Antibody Fv variants against a DUF2188 domain-containing protein

The binder covers a helix, the loop after it and the neighbouring strands of a DUF2188 domain-containing protein from the Azotobacter group. This surface mixes arginines, lysines and glutamates with nonpolar patches.

Target sequence: MAKTEEYDMAIWSITFNKDGNTVKMVTESAAKPSVEEASRKVLELARREGFERRDNGGGNGAKEPALQLFERYGITLSGILKTG

Starting Fv: VH: EVQLVESGGGLVQPGGSLKLSCAASGFTFSKSIMNWVRQAPGKGLEWVARIYSKSYDYDTYYADSVKDRFTISRDDSKNTAYLQMNNLKTEDTAVYYCARFPQPTEDLSSYWGQGTLVTVSS VL: QTVVTQEPSLTVSPGGTVTLTCGSSTGDVGSVNFANWVQQKPGQAPRGLIGSTDYRISGTPARFSGSLLGGKAALTLSGVQPEDEAEYYCLLLGDSVGVFGGGTKLTVL

Backbone model:
């Protein structure tokens, strides 16, 4: 019988800034999310929650999620912290 | 004071049509994603449709159960969302709520109307 | 088809602690889905309690908290009051569509 290793999942708080406001979301992951992974999650949140897009967000240049956040929404990540 | 007021419900025969309205006040409607949620008698909540703001080209999404029969729309100059319901079936009988769910970069409150009853019966 | 699963009913004593859970058939909550919690008392319109999985909406009593728990969303009531007797719905917003769970009837005895 093959032994299955159990990964310890943790709760991570991803914080970001938009229009002078700090916003928090949470996610569950065994490892600390990379900036790329955290940025992709914030992009998903921004779309689903209908965050205001910047007027000239033509949307077709940047591949990096963190740059897309800035160009489309004016969002910058500010922290990734273990909270549980 | 925030208000969402649904209207346009009533009794209609199967195959009929009805248009619901949701008049909004007290928040920035034009930046809000608006939703319709229904509740059949004695049943749970069912999400029906949503419409995005102008900055998302007013994109719309529908539950499979109503796709191609219902159309959500909005008029930002009147702070009003609409639900056009065509080819109504008895299973569409429900209280219909309009709702605004939290939007973190806007107002983080959640707003629900009191609902309007639609009865589809012969 | 996405199915959102909640406990059909739970019972808790006044002053007790209870945790309601919300799971998705299509994946872990918090990876691609964010949970909203909605309260409904008999004969009343629904009322939002928690948005974005853990954000307490304005007017929500401090005894309500949202979190992630083992791939599910969780709503924890600490110090439950008799007026908390209600039905609690989880709403997941994935791929721009919403799916409600079947609701949890909370009885306070």
């Amino acid at each position: 019988m093959a032994k299955t290793e159990e990964y310890d999942m943790a709760i991570w708080s991803i914080t970001f800034n938009k229009d002078g406001n700090t916003v928090k979301m949470v996610t569950e992951s065994a490892a600390k999310p990379s900036v790329e992974e955290a940025s992709r999650k914030v992009l998903e949140l921004a779309r689903r929650e209908g965050f205001e897009r910047r007027d000239n967000g033509g949307g077709n240049g940047a591949k990096e999620p963190a740059l897309q956040l800035f160009e489309r929404y004016g969002i910058t990540l500010s922290g990734i912290l273990k909270t549980g | 004071e925030v208000q969402l007021v649904e209207s346009g419900g009533g009794l209609v025969q199967p195959g009929g049509s009805l248009k619901l309205s949701c008049a909004a006040s007290g928040f920035t409607f034009s930046k809000s994603i608006m939703n319709w949620v229904r509740q059949a008698p004695g049943k749970g909540l069912e999400w029906v449709a949503r419409i995005y703001s102008k900055s998302y080209d007013y994109d719309t999404y529908y539950a499979d159960s109503v796709k191609d029969r219902f159309t959500i729309s909005r008029d930002d100059s009147k702070n009003t969302a609409y639900l056009q319901m065509n080819n109504l079936k008895t299973e569409d009988t429900a209280v219909y709520y309009c709702a605004r769910f939290p939007q973190p970069t806007e107002d983080l409150s959640s707003y629900w109307g009191q609902g309007t009853l639609v009865t589809v019966s012969s | 088809q996405t199915v959102v699963t909640q406990e059909p009913s739970l019972t808790v004593s006044p002053g007790g602690t209870v945790t309601l859970t919300c799971g998705s058939s299509t994946g872990d909550v918090g990876s691609v889905n964010f949970a909203n919690w909605v309260q409904q008392k008999p004969g009343q319109a629904p009322r939002g309690l928690i948005g974005s999985t853990d954000y307490r909406i304005s007017g929500t009593p401090a005894r309500f908290s949202g979190s992630l728990l083992g791939g599910k969303a969780a709503l924890t009531l600490s110090g439950v009051q008799p007026e908390d007797e209600a039905e609690y719905y989880c709403l997941l917003l994935g791929d721009s569509v919403g799916v409600f769970g079947g609701g949890t009837k909370l009885t306070v005895l």

All structures and outcomes here come from a prediction model, and real binding may differ. Numbering runs sequentially along each chain. Binder residues are marked heavy or light, and unmarked residues belong to the target.

The first variant is heavy Tyr56Leu/Thr105Ile. The tyrosine lies against Arg47, Gly50 and Arg53 and hydrogen-bonds to Tyr73 and the backbones of Ala46 and Phe51, while the threonine touches Lys18 and Phe51. The pair is predicted to leave the binder holding the target less tightly than the start does. The model cannot place this variant reliably. Leucine lacks tyrosine's ring and hydroxyl, a plausible cause, though the two mutations are not separated.

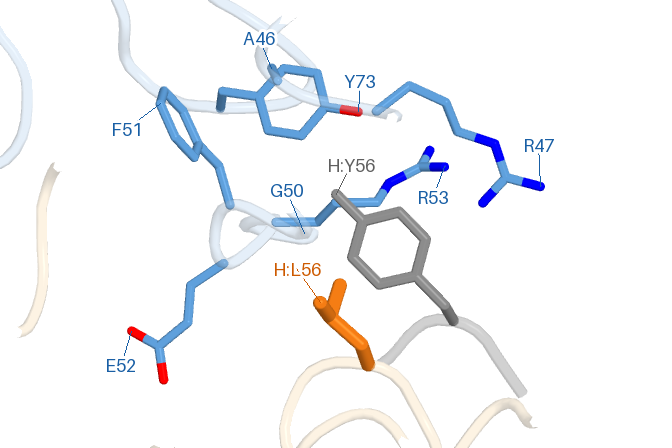
Heavy Tyr56Leu, with the old side chain gray, the new one orange, and target residues including Arg47, Phe51 and Tyr73 blue. Here and below, any dashes link polar atoms that lie close in one sampled model; the text goes by what most predictions agree on, which may be fewer bonds.

Heavy Ile33Trp, also made from the start, replaces a side chain resting on Glu49 and Gly50. The binder with this mutation is a weaker predicted hit. No dependable pose emerges, so crowding by the bulky indole is only a guess.

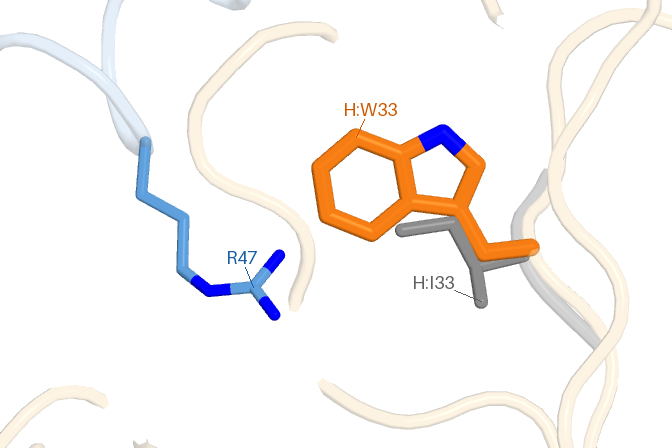
Heavy Ile33Trp near Arg47, with the old binder overlaid on the new pose.

In light Gly30Tyr/Leu93Thr, the original glycine makes a backbone hydrogen bond to Thr27, and the leucine just grazes Arg48 and Glu49. The pair likely leaves predicted complex formation about unchanged, so the start remains the best design so far. The tyrosine meets Ile11, and the threonine stays peripheral. Heavy Lys31 gains packing against Glu52, but contacts with Met25, Val26, Thr27 and Lys41 go, suggesting an even trade.

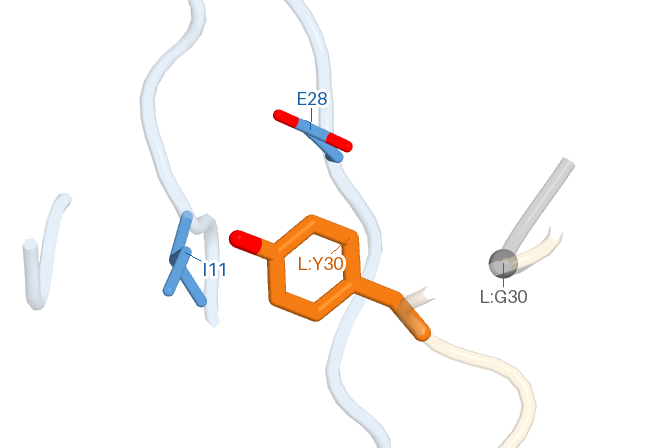
Light Gly30Tyr with Ile11 and Glu28.

Heavy Pro104Leu/light Leu93Gln changes a proline sitting on Glu49 and Phe51, along with the same peripheral leucine. Against the target, this makes for a better predicted binder, and both mutations are carried forward. Heavy Leu104 keeps the proline's partners, reaches Val23 and Leu45, and adds a backbone hydrogen bond to Glu49. Light Gln93 settles against Arg48, while light Ser52 bonds to Glu49 and light Tyr55 to the Lys24 backbone. Light Val32 loses its bond to Arg48. Fuller coverage of the nonpolar patch may help, but neither mutation can take sole credit.

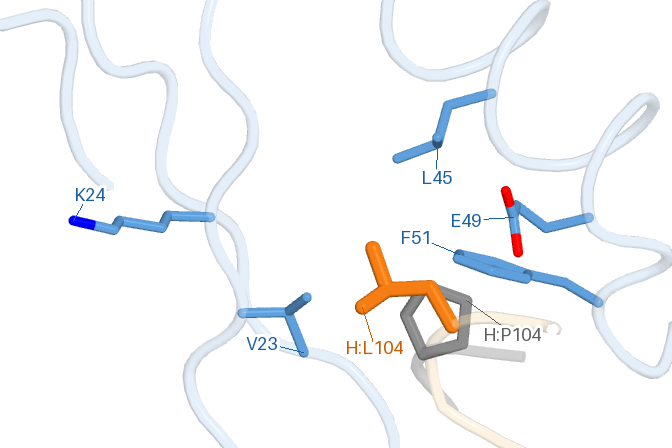
Heavy Pro104Leu among Val23, Leu45, Glu49 and Phe51.

Light Phe34Leu removes a ring that contacts Met25, Glu44, Leu45 and Arg48. The binder is expected to hold the target about as tightly as the best design so far, and the mutation is not kept. Leucine touches Leu45 and Glu49. Light Val32 regains its bond to Arg48, while light Ser52 and light Tyr55 lose their hydrogen bonds. A smaller nonpolar side chain appears sufficient beside Leu45.

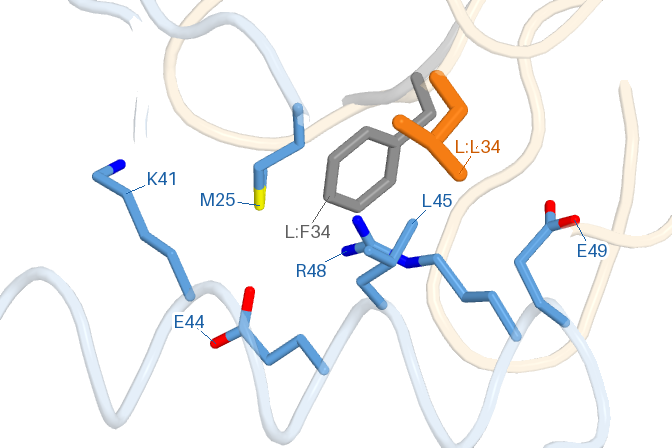
Light Phe34Leu with Met25, Glu44, Leu45, Arg48 and Glu49.

Light Ser31Phe replaces a serine that hydrogen-bonds to the Glu28 backbone and, through its own backbone, to Lys41. As modelled, the mutation likely disfavors complex formation, and it is dropped. Phenylalanine finds no lasting partner, although light Gln93 gains a backbone bond to Arg48. The site seems to suit a small polar residue, since a phenyl ring cannot replace the hydroxyl's bond.

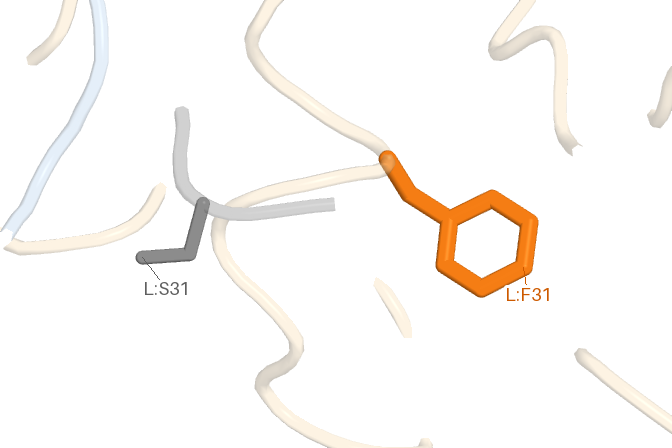
Light Ser31Phe, with the old binder overlaid on the new pose and no target residue near enough to draw.

Heavy Gln103Asn/Thr105Asn alters a glutamine bonded to the Glu49 backbone and a threonine now touching Val23 and Phe51. This binder is predicted to be a comparable hit to the best design so far, which stays in place. The shorter heavy Asn103 loses the bond, whereas heavy Asn105 forms one with Lys18 and keeps Phe51. One polar contact may simply offset the other.

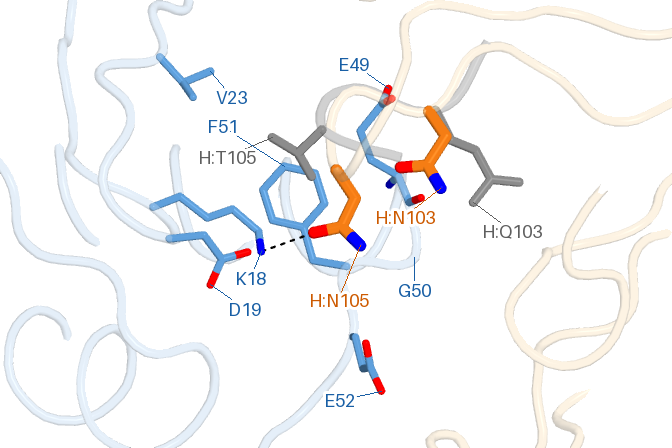
Heavy Gln103Asn/Thr105Asn near Lys18, Val23, Glu49 and Phe51.

Light Asp54Ile changes an aspartate that forms a salt bridge with Lys24 in the starting design but now only touches Val26. Against the target, it makes for a better binder in the model and is carried forward. Isoleucine lies against both Lys24 and Val26, though light Ser31 loses its bond to Glu28. A branched hydrocarbon probably matches valine and the aliphatic stem of lysine better than an unpaired carboxylate does.

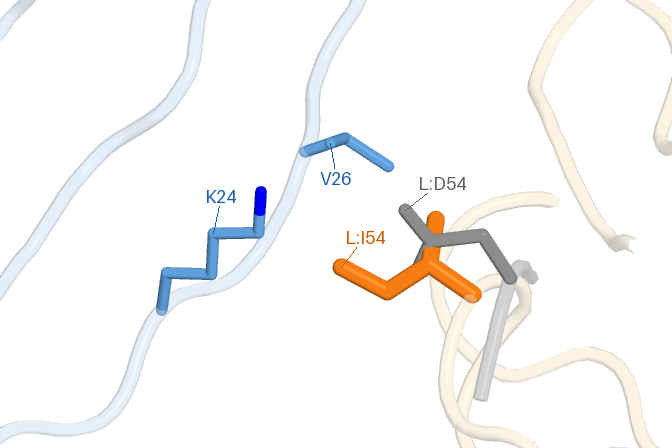
Light Asp54Ile beside Lys24 and Val26.

In heavy Leu104Val/light Gly94Tyr, the outgoing leucine covers Leu45, Glu49 and Phe51, and the glycine scarcely reaches Arg48. With this pair, the binder is predicted to hold the target less tightly, so the variant is set aside. Valine keeps Glu49 and Phe51 but exchanges Leu45 for Val23, and tyrosine adds no real contact. Light Asp28 also comes close to the like-charged Glu28. Shorter reach, unused bulk or repulsion could each contribute.

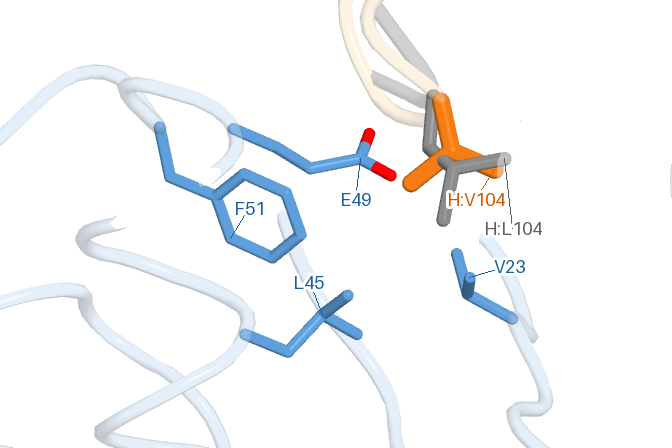
Heavy Leu104Val with Val23, Leu45, Glu49 and Phe51.

Heavy Glu106Lys/light Gly30Trp replaces a glutamate near the similarly charged Glu52 and a glycine that currently has no stable contact. The resulting binder is expected to be a weaker hit than the best design so far and is not kept. Neither new side chain engages the target consistently. Removing a repulsion would ordinarily help, so the contacts do not explain this result.

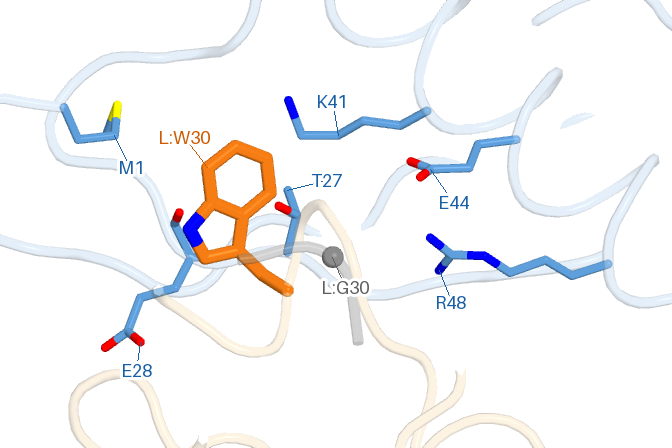
Light Gly30Trp with Thr27, Glu28, Lys41, Glu44 and Arg48.

Heavy Leu104Ile/Thr105Leu changes the leucine on Leu45, Glu49 and Phe51 and the threonine presently on Lys18 and Phe51. The pair is predicted to favor complex formation and is carried forward. Heavy Ile104 gives up Leu45 but retains Phe51 and Glu49, including the backbone bond. Heavy Leu105 spreads across Lys18, Asn21, Val23 and Phe51, and heavy Glu106 no longer sits close to Glu52. The leucine's broader packing is a plausible reason, although the mutations are tested together. Reaching Leu45 from this loop appears dispensable.

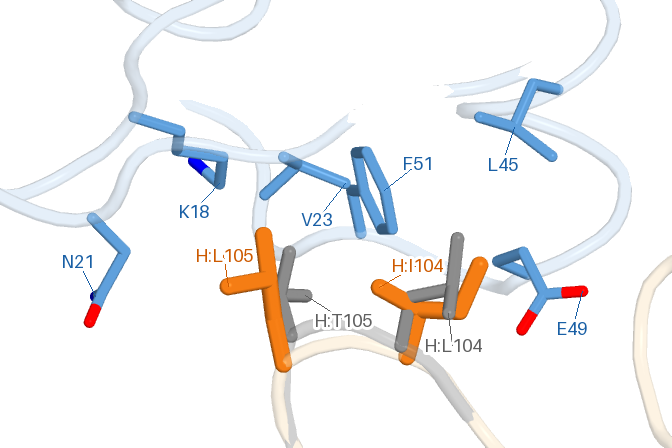
Heavy Leu104Ile/Thr105Leu among Lys18, Asn21, Val23, Glu49 and Phe51.

Heavy Ile33Asp replaces an isoleucine that now only brushes Arg48, Glu49 and Gly50. Against the target, this makes for a far worse predicted binder, and it is dropped. The pose is too uncertain to assign contacts. A carboxylate near Glu49 may be repelled, and the isoleucine may also support the surrounding binder loops.

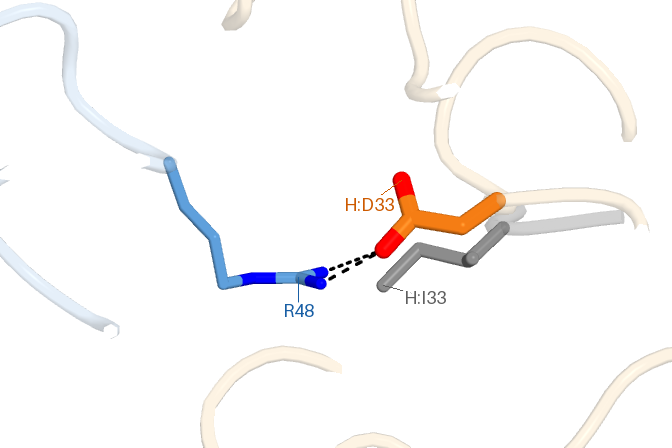
Heavy Ile33Asp near Arg48, with the old binder overlaid on the new pose.

Heavy Leu105Lys exchanges the leucine spanning Lys18, Asn21, Val23 and Phe51. It is expected to leave the binder holding the target less tightly, so leucine stays. Lysine still touches Lys18 and Phe51 and hydrogen-bonds to Asn21 and the Lys18 backbone. However, it loses Val23, and heavy Ile104 comes off Phe51. The new bonds apparently do not repay the lost nonpolar packing and the cost of placing a positive charge beside Lys18.

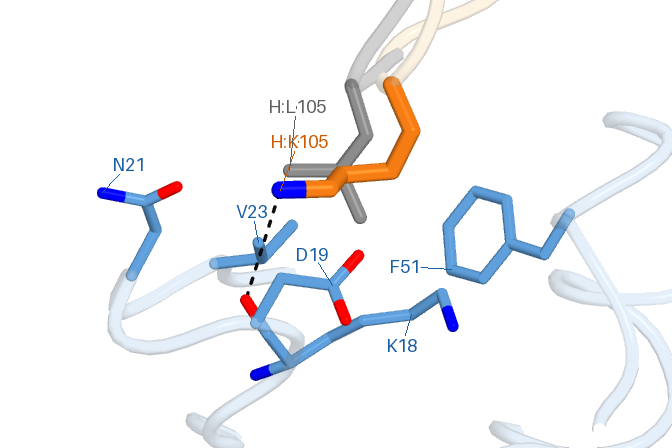
Heavy Leu105Lys with Lys18, Asn21, Val23 and Phe51.

In heavy Ile33Tyr/light Tyr55Ile, the original isoleucine skims Arg48, Glu49 and Gly50, and the original tyrosine bonds to the Lys24 backbone. This binder is predicted to be a far weaker hit than the best design so far and is set aside. Heavy Tyr33 presses against all three neighbours, but heavy Tyr52 and heavy Ser55 lose their bonds to Arg47 and Arg53. Light Ile55 makes no lasting contact, though other light residues pick up Val26 and Thr27. The added ring may displace the adjacent heavy loop, but its effect cannot be separated from the lost Lys24 bond.

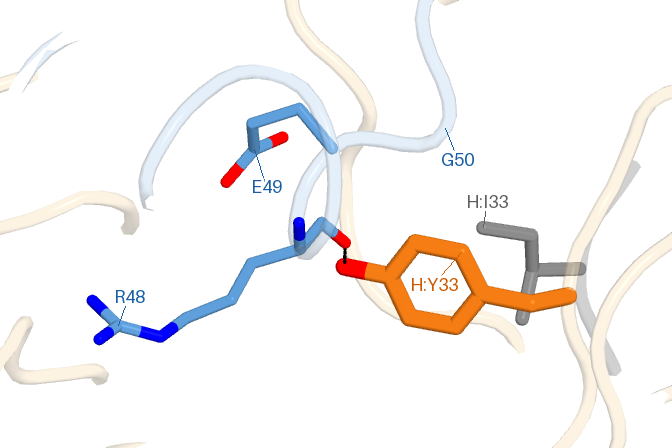
Heavy Ile33Tyr beside Arg48, Glu49 and Gly50.

Light Phe34Leu is tried again on the updated design, where the ring still contacts Met25, Glu44, Leu45 and Arg48. As modelled, it likely leaves complex formation essentially unaffected, and phenylalanine is retained. Leucine keeps Leu45 and Arg48, while the backbones of light Gly30, light Ser31 and light Val32 bond to Thr27, Lys41 and Arg48. These bonds may compensate for the smaller packing surface.

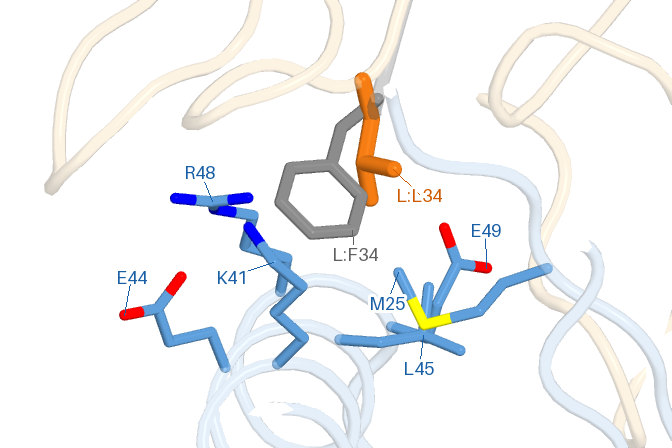
Light Phe34Leu with Met25, Lys41, Glu44, Leu45 and Arg48.

The best design overall carries heavy Pro104Ile/Thr105Leu and light Asp54Ile/Leu93Gln. It is predicted to be a far better binder than the start, with moderate confidence in the modelled interface.

Final Fv: VH: EVQLVESGGGLVQPGGSLKLSCAASGFTFSKSIMNWVRQAPGKGLEWVARIYSKSYDYDTYYADSVKDRFTISRDDSKNTAYLQMNNLKTEDTAVYYCARFPQILEDLSSYWGQGTLVTVSS VL: QTVVTQEPSLTVSPGGTVTLTCGSSTGDVGSVNFANWVQQKPGQAPRGLIGSTIYRISGTPARFSGSLLGGKAALTLSGVQPEDEAEYYCLLQGDSVGVFGGGTKLTVL

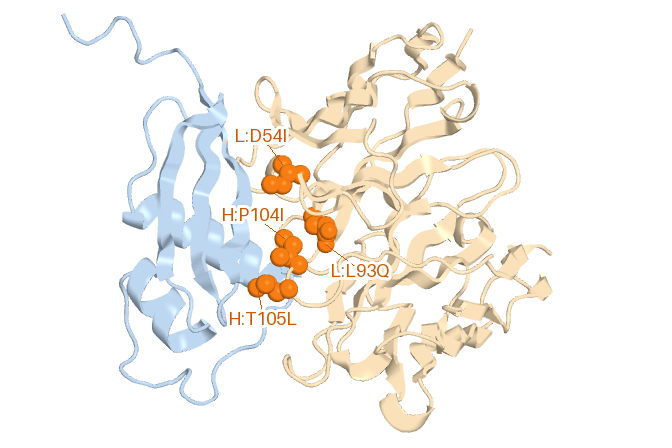
The whole final complex, with the target pale blue, the binder pale orange and side chains that differ from the start as orange spheres.

The predictions favor aliphatic side chains on this target's nonpolar patches: heavy Ile104 and heavy Leu105 around Phe51 and Val23, and light Ile54 over Val26 and Lys24. Light position 34 accepts either phenylalanine or leucine against Leu45. Around these patches, the favored design keeps hydrogen-bonding residues, with heavy Tyr56 at Phe51 and Tyr73, heavy Tyr52 at Arg47, light Tyr55 at Lys24 and light Gln93 at Arg48, although none of these is tested alone.

The predictions also favor keeping isoleucine at heavy position 33 and serine at light position 31, however modest their contacts look. The changes to avoid are an acid or a large aromatic at heavy position 33, lysine at heavy position 105, and a bulky nonpolar ring at light position 31.